Biochemist: The target is a Mor transcription activator domain-containing protein from Bacillota.

Target sequence: MNYINATKVLPKELINEIQQYITGDYLYIPVKNKRQPWGAKTGSKSLLMKRNQQIYTAFLAGTSIKKLAKQFFLSESSIRKILTSFEN

Starting antibody Fv: VH: EVQLVESGGGVVQPGGSLRLSCVASGFSISGYGMNWVRQAPGKGLEWVAFVRQDGSRKYYAESVRGRFTISRDDSKNTVFLQMDSLRPEDTAIYYCAKLEVKQVGGLFLLALVHWGQGTLVTVSS VL: QSALTQPASVSGSPGQSITISCTGTSSDLGRYSTVSWYRQHPGEAPKAIIFDVSYRPSGISNRFSGSKFGNTASLTISGLQAEDEADYYCAALTSSARYLFGGGTKVTVL

In silico complex, binder last:
């Protein structure tokens, strides 16, 4: 098991950016490669949960469903489904 | 100066109705989601209702769903809370608050910023 | 319904640091990323002191700091002063409730 403290390998500014998504947890960083189509993710479950909360927060601020779809690289149908999960 | 001023509170019997108003000055509510938050005497804060900036979504705490209605009139810079079927448990100071969302490092952060002084609603039993 | 759990009270002496915890239940509040903190002095409206975990609005002392680990957010007040005596509330945007306040923590400066 190869756990690396982020403070030993990443600049502080990048750690601050990462902490806006995930804090106090383990983060798997995949092996670097140049393929684009699938590189979207196999991101952790907590990153998907944080993304969805970000979508909802932006929606509450007045961002349209169309703009959210474009900004988060999702269909409008997917955005609506995510918003509905918070509305229950 | 940014201000929110609530009005319309008072004493009402159980089963009665009141309509609260929240008039904003120093900014236009048309750009922001608006909230009602209440606080029973000696108790903590309870979020009550939210209306999105364009009115397309209205959300309510379960304790008031079906009895309270939030609305906005952006031309009057005013947010309303219609409270029907009032219960003694609804006795509280009712605050109006602006949803503030900031984008920092690609993240959306939120808080309720700019609160009014509140208006007291008393539902006597 | 699930709630955010805060200690009822926390006390400290002037100049000390204190920490107020805010823990979600195991229900829909599991991991929250938009935890904010509010201070309320007696007879006043609440005031936002921390946006989402750690961001301080303009005009809030750097003695106030926020953090989050797992299902728990924390507010730390360093260099405790008499004016810090107040009620403190956490609040979060949750997956099943729109916005949820904690029960509040009374801070006493000894």
């Amino acid at each position: 098991m190869n756990y690396i403290n982020a403070t030993k390998v990443l600049p502080k500014e990048l750690i601050n950016e990462i902490q806006q998504y995930i804090t106090g947890d383990y983060l798997y960083i995949p092996v670097k490669n140049k393929r684009q189509p699938w590189g979207a993710k196999t991101g952790s479950k907590s990153l998907l949960m944080k993304r969805n909360q970000q979508i909802y927060t932006a929606f509450l601020a007045g961002t349209s469903i169309k703009k959210l779809a474009k900004q988060f690289f999702l269909s409008e149908s997917s955005i609506r489904k995510i918003l509905t999960s918070f509305e229950n | 100066e940014v201000q929110l001023v609530e009005s319309g509170g008072g004493v009402v019997q159980p089963g009665g109705s009141l309509r609260l108003s929240c008039v904003a000055s120093g900014f236009s509510i048309s750009g922001y989601g608006m909230n009602w938050v209440r606080q029973a005497p000696g108790k903590g804060l309870e979020w009550v209702a939210f209306v999105r900036q364009d009115g397309s979504r209205k959300y309510y705490a379960e304790s008031v769903r079906g009895r309270f209605t939030i609305s906005r009139d952006d031309s009057k810079n005013t947010v309303f809370l219609q409270m029907d079927s009032l219960r003694p448990e609804d006795t509280a100071i009712y605050y109006c608050a602006k949803l503030e969302v900031k984008q920092v490092g690609g993240l959306f952060l939120l808080a309720l910023v700019h609160w009014g002084q509140g208006t007291l609603v008393t539902v006597s039993s | 319904q699930s709630a955010l759990t805060q200690p009822a009270s926390v006390s400290g002496s002037p100049g000390q640091s204190i920490t107020i915890s805010c823990t979600g239940t195991s229900s829909d509040l599991g991991r929250y990323s938009t935890v904010s903190w509010y201070r309320q002095h007696p007879g006043e409206a609440p005031k936002a002191i921390i946006f989402d975990v750690s961001y301080r609005p303009s005009g809030i002392s750097n003695r106030f700091s926020g953090s989050k680990f797992g299902n728990t957010a924390s507010l730390t007040i360093s260099g405790l002063q008499a004016e810090d005596e107040a009620d403190y509330y956490c609040a979060a945007l949750t997956s099943s409730a729109r916005y949820l306040f904690g029960g509040g923590t009374k801070v006493t400066v000894l």

Structural biologist: All structures and binding outcomes here are predictions, untested by experiment.

Biochemist: Numbering each chain sequentially, what does light-chain S96R/A97S do?

Structural biologist: Ser96 grazes target Phe86 and Asn88, while Ala97 has no stable contact. The calculation favors the pair, which becomes the baseline. Neither new residue holds a steady contact in this model, and light-chain Ser33 loses its backbone hydrogen bond to target Gln53, so the contacts don't explain the gain.

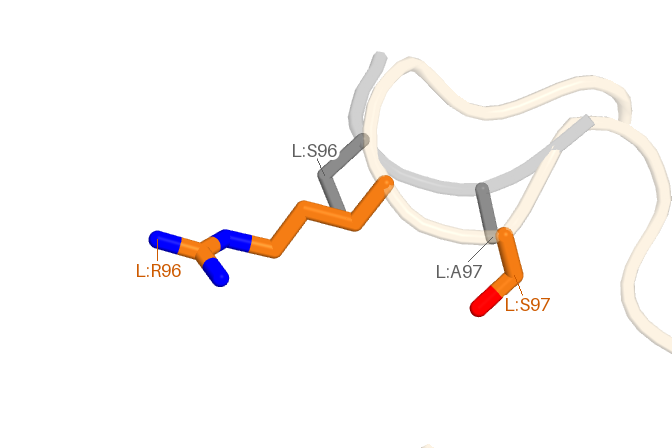
Light-chain S96R/A97S, with old side chains gray and new ones orange; target residues, otherwise blue, are too distant to appear. These views use one predicted model apiece and draw its polar contacts as dashes; the text counts only contacts that most of the models share.

Biochemist: What about light-chain T94A?

Structural biologist: Thr94 only brushes target Phe86. Predicted affinity increases, and the mutation is kept. Alanine touches Phe86 just as lightly, so any benefit may lie in how the loop settles.

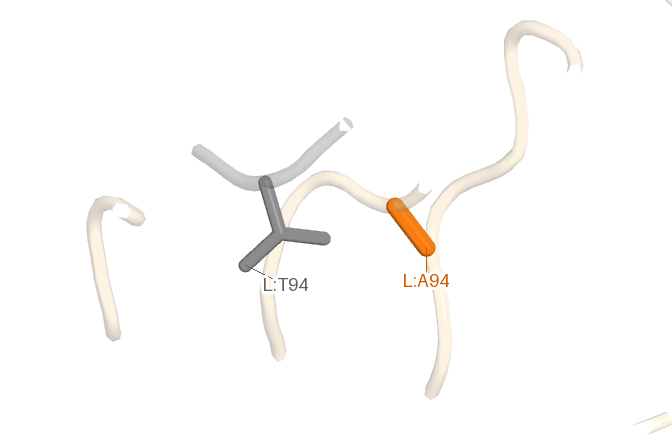
Light-chain T94A, with no target residue near enough to show.

Biochemist: And heavy-chain R52K/Y59F?

Structural biologist: In CDR-H2, Arg52 hydrogen-bonds to the target backbone at Phe59, Gly62 and Thr63. Tyr59 rests against target Leu60 and Glu87, hydrogen-bonding to the latter. The variant is expected to hurt and is dropped. Lys52 keeps only packing with target Phe59, and the new phenylalanine only packing with Glu87. New light-chain hydrogen bonds apparently cannot make up for the missing guanidinium and hydroxyl groups.

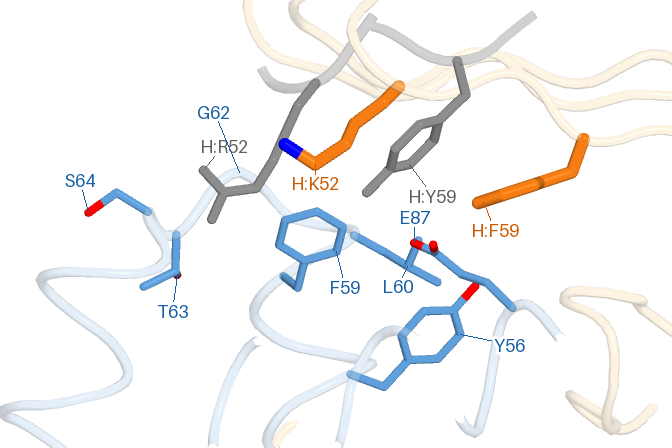
Heavy-chain R52K/Y59F beside target Phe59, Leu60, Gly62, Thr63 and Glu87.

Biochemist: How does heavy-chain Y59W/L110I fare?

Structural biologist: Tyr59 has those Leu60 and Glu87 contacts, and Leu110 in CDR-H3 lies against target Thr57. Predicted affinity decreases sharply, so the baseline stands. No reliable pose emerges. Tryptophan's bulk or isoleucine's branching might fit poorly, but their effects can't be separated.

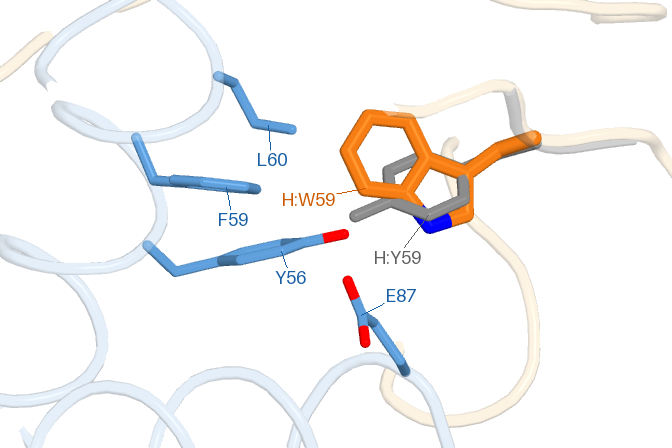
Heavy-chain Y59W, overlaid on the baseline pose, with target Tyr56, Phe59, Leu60 and Glu87.

Biochemist: Suppose heavy-chain L110N comes with light-chain S33G?

Structural biologist: Leu110 meets target Thr57, and in the current baseline Ser33's backbone again hydrogen-bonds to target Gln53. The calculation disfavors this variant. Asn110 still reaches Thr57, but Gly33 loses the bond, and light-chain Leu93 leaves target Tyr56, although heavy-chain Leu107 gains target Gln20. Added polarity at a packing position or a looser loop could be responsible.

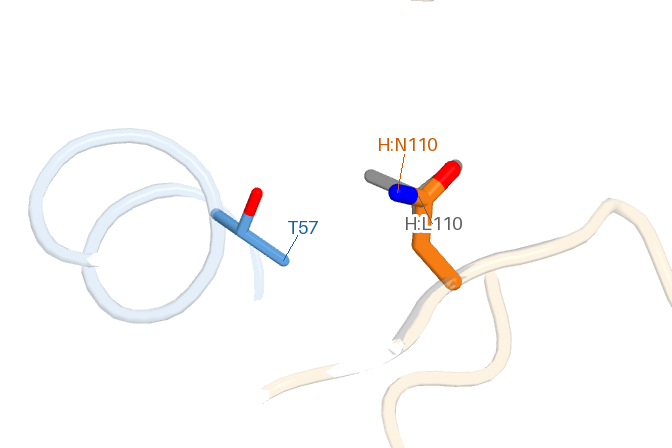
Heavy-chain L110N near target Thr57, with the baseline overlaid on the variant's pose.

Biochemist: What happens with heavy-chain V101F alone?

Structural biologist: Val101 in CDR-H3 nestles against target Thr57 and Ala61, a helical turn apart. Predicted affinity decreases, and valine stays. Phenylalanine retains Ala61 but loses Thr57, suggesting that a compact side chain fits this helix face better.

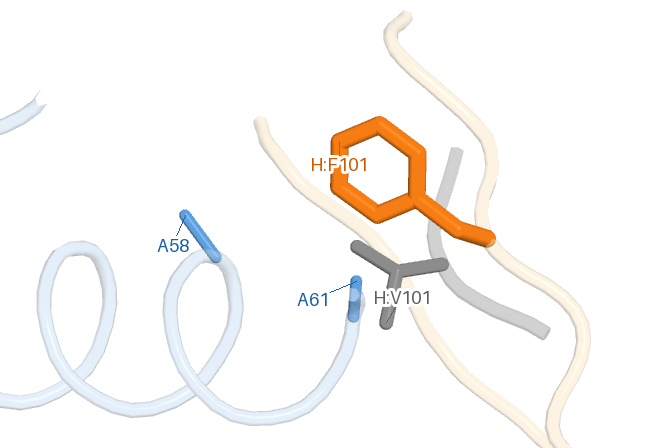
Heavy-chain V101F near target Ala58 and Ala61, with the baseline overlaid on the variant's pose.

Biochemist: And heavy-chain R52F with light-chain T34H?

Structural biologist: Arg52 bonds to the target backbone where the helix ends, while Thr34 skims target Gln53. This pair is strongly disfavored by the calculation, and its placement is uncertain. Phenylalanine's side chain cannot donate arginine's hydrogen bonds, a plausible cause, though histidine may contribute.

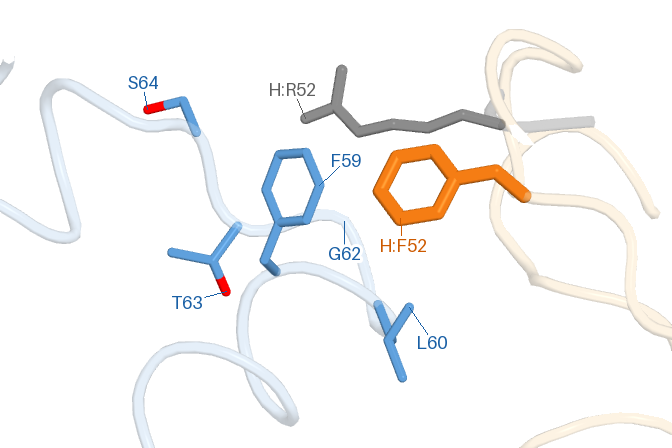
Heavy-chain R52F with target Phe59, Gly62 and Thr63.

Biochemist: What of heavy-chain Q103I with light-chain S95N?

Structural biologist: Gln103 has no lasting target contact, and Ser95 just reaches target Phe86. Predicted affinity is essentially unchanged, so neither mutation is kept. Ile103 finds no steady partner and Asn95 remains marginal, consistent with both positions being peripheral.

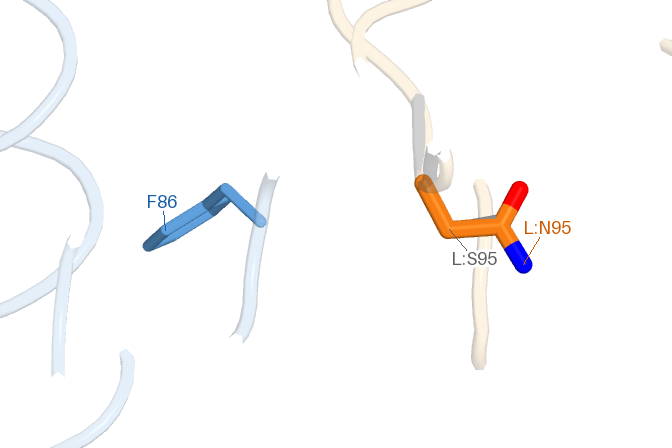
Light-chain S95N near target Phe86, with the baseline overlaid on the variant's pose.

Biochemist: How about heavy-chain G106L/L107S?

Structural biologist: Both sit by target Gln54, Gly106 loosely and Leu107 packed against it. The calculation shows no real preference, and the baseline remains. Leu106 picks up target Tyr21 while Ser107 largely releases Gln54, so the gain and loss may cancel.

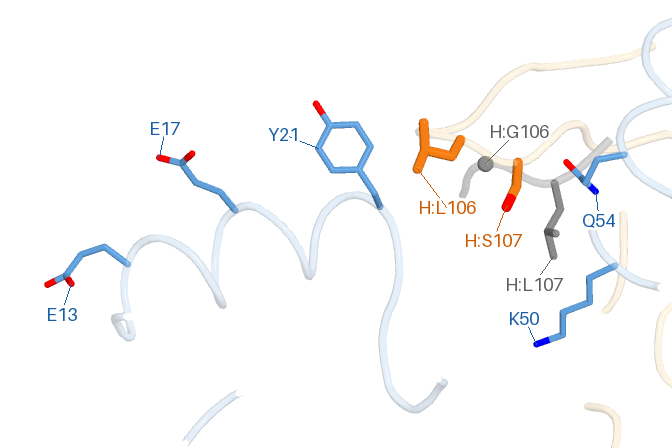
Heavy-chain G106L/L107S with target residues including Tyr21 and Gln54.

Biochemist: What comes of heavy-chain F50W/L110E plus light-chain Y32S?

Structural biologist: Phe50 covers target Leu60, Leu110 meets target Thr57, and Tyr32 lies against target Ser46 and Met49. Together the mutations are expected to hurt badly. Without a trustworthy pose, I can only suggest crowding by tryptophan, a partly buried charge or the loss of tyrosine's ring.

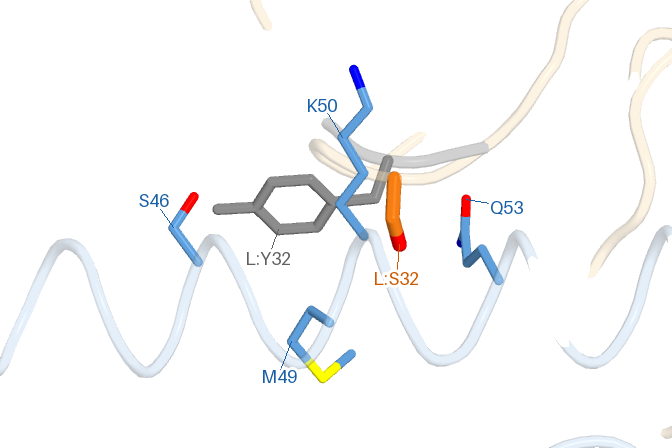
Light-chain Y32S, overlaid on the baseline pose, with target Ser46, Met49, Lys50 and Gln53.

Biochemist: And heavy-chain R52L/L110P with light-chain R96S?

Structural biologist: Arg52 and Leu110 have their usual partners. In this baseline, Arg96 makes a backbone-to-backbone hydrogen bond with target Phe86 and leans on target Asn88. There is a large decrease in predicted affinity, with no dependable pose. Leucine cannot replace Arg52's hydrogen bonds, and proline may distort CDR-H3, but no mutation is isolated.

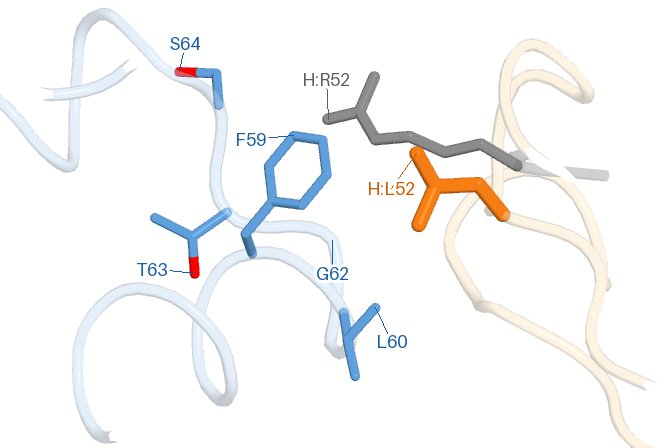
Heavy-chain R52L beside target Phe59, Gly62 and Thr63.

Biochemist: What does heavy-chain G31I do with light-chain R31N/S33N?

Structural biologist: Gly31 grazes target Ala61, Arg31 has no steady partner, and Ser33's backbone bonds to target Gln53. The combination is expected to help and becomes the baseline. Heavy-chain Ile31 still only grazes Ala61. Light-chain Asn31 now packs against target Met49 and bonds through its backbone to target Lys50, which Asn33 brushes. Light-chain Thr34 also settles against Gln53, and light-chain Ser97 bonds to target Glu87's backbone. These light-chain contacts may explain the gain, though the credit belongs to the whole set.

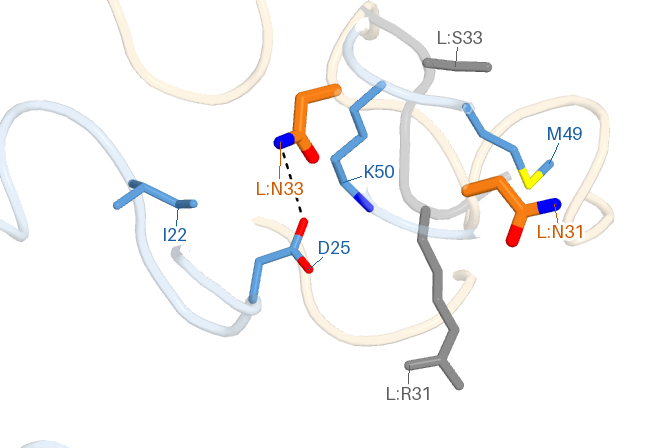
Light-chain R31N/S33N near target Met49 and Lys50, with the preceding baseline overlaid on the variant's pose.

Biochemist: How does heavy-chain R52L/R57S with light-chain R96N compare?

Structural biologist: Alongside Arg52's hydrogen bonds, Arg57 packs against target Phe59 and forms a salt bridge with target Glu87. Arg96 pairs its backbone with target Phe86's. The calculation heavily disfavors the variant and gives no convincing pose. Removing both heavy-chain arginines probably strips CDR-H2 of much of its polar grip.

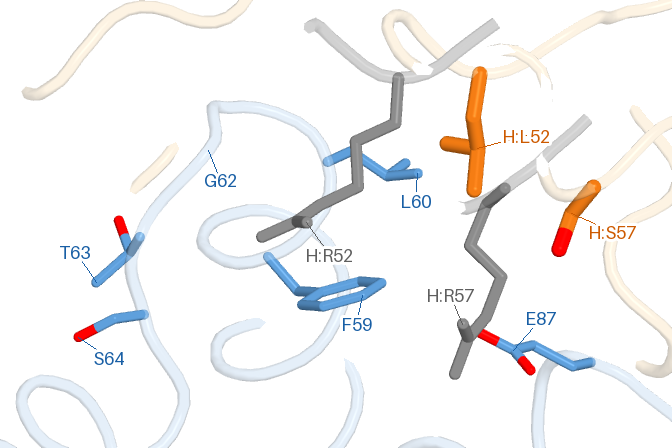
Heavy-chain R52L/R57S with target Phe59, Gly62, Thr63 and Glu87.

Biochemist: And heavy-chain R52K/L110V with light-chain S95G?

Structural biologist: Arg52 holds the target backbone, Leu110 contacts target Thr57, and Ser95 skims target Phe86. Predicted affinity decreases. Val110 and Gly95 keep similar contacts, but Lys52 bonds only to target Phe59's backbone. Heavy-chain Gln53 and Phe108 lose packing with target Gly62 and Gln54, respectively, and light-chain Ser97 loses its Glu87 bond. Both lysine variants suggest that positive charge alone cannot replace arginine, although each carries other mutations.

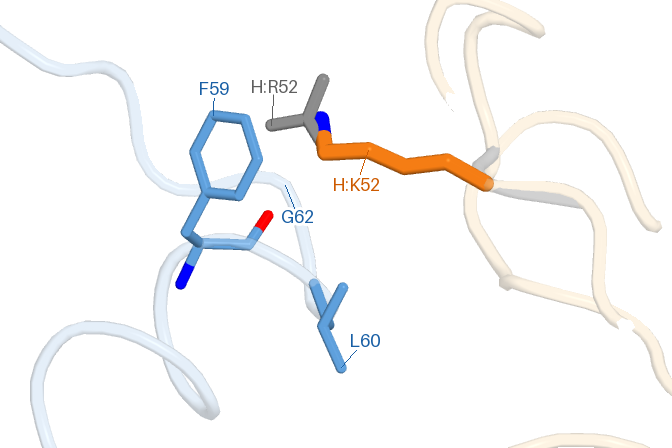
Heavy-chain R52K near target Phe59, Leu60 and Gly62, with the baseline overlaid on the variant's pose.

Biochemist: What about heavy-chain Q53H?

Structural biologist: This glutamine rests on target Gly62. The mutation is expected neither to help nor to hurt, and is not kept. Histidine packs there too, so either side chain seems adequate.

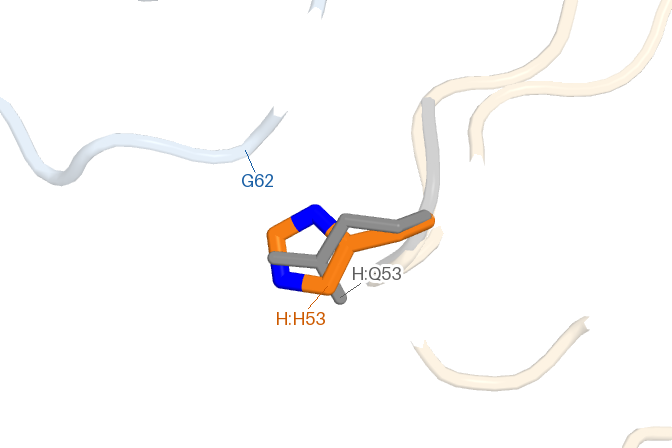
Heavy-chain Q53H near target Gly62, with the baseline overlaid on the variant's pose.

Biochemist: Which design comes out best overall?

Structural biologist: The one carrying heavy-chain G31I and light-chain R31N/S33N/T94A/S96R/A97S. The calculation strongly favors it over the start and models its interface confidently.

Final sequence: VH: EVQLVESGGGVVQPGGSLRLSCVASGFSISIYGMNWVRQAPGKGLEWVAFVRQDGSRKYYAESVRGRFTISRDDSKNTVFLQMDSLRPEDTAIYYCAKLEVKQVGGLFLLALVHWGQGTLVTVSS VL: QSALTQPASVSGSPGQSITISCTGTSSDLGNYNTVSWYRQHPGEAPKAIIFDVSYRPSGISNRFSGSKFGNTASLTISGLQAEDEADYYCAALASRSRYLFGGGTKVTVL

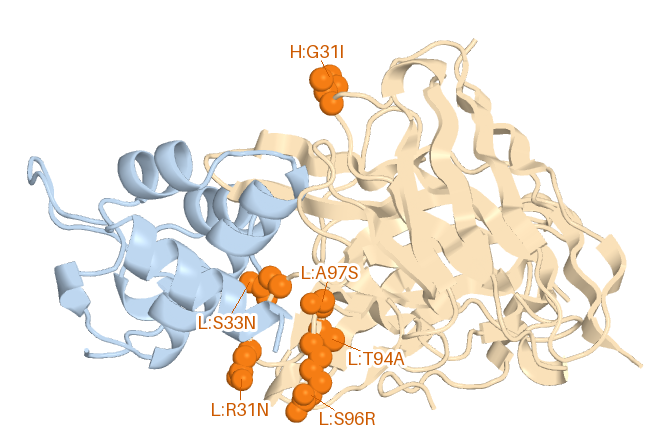
The final complex, with the target pale blue, the binder pale orange and side chains that differ from the start as orange spheres.

Biochemist: So what does this target want from a binder?

Structural biologist: The predictions favor arginine at heavy-chain 52, whose guanidinium can span the target backbone at Phe59, Gly62 and Thr63. They also favor keeping heavy-chain Arg57 and Tyr59, which offer target Glu87 a positive charge and a hydroxyl.

Along the target helix, the favored design uses hydrophobic side chains: heavy-chain Phe50 and Leu99 and light-chain Leu93 around Leu60, and heavy-chain Val101, Phe108 and Leu110 around Thr57. Light-chain Asn31, Tyr32 and Thr34 cover target Met49, Lys50 and Gln53, while the backbones of light-chain Arg96 and Ser97 bond to target Phe86.

The calculation argues against a bulky ring at heavy-chain 101. It also disfavors every variant replacing heavy-chain Arg52, Tyr59 or Leu110, although none of those is changed alone. Predicted gains come from preserving that core and adjusting its edges, mostly in the light-chain loops.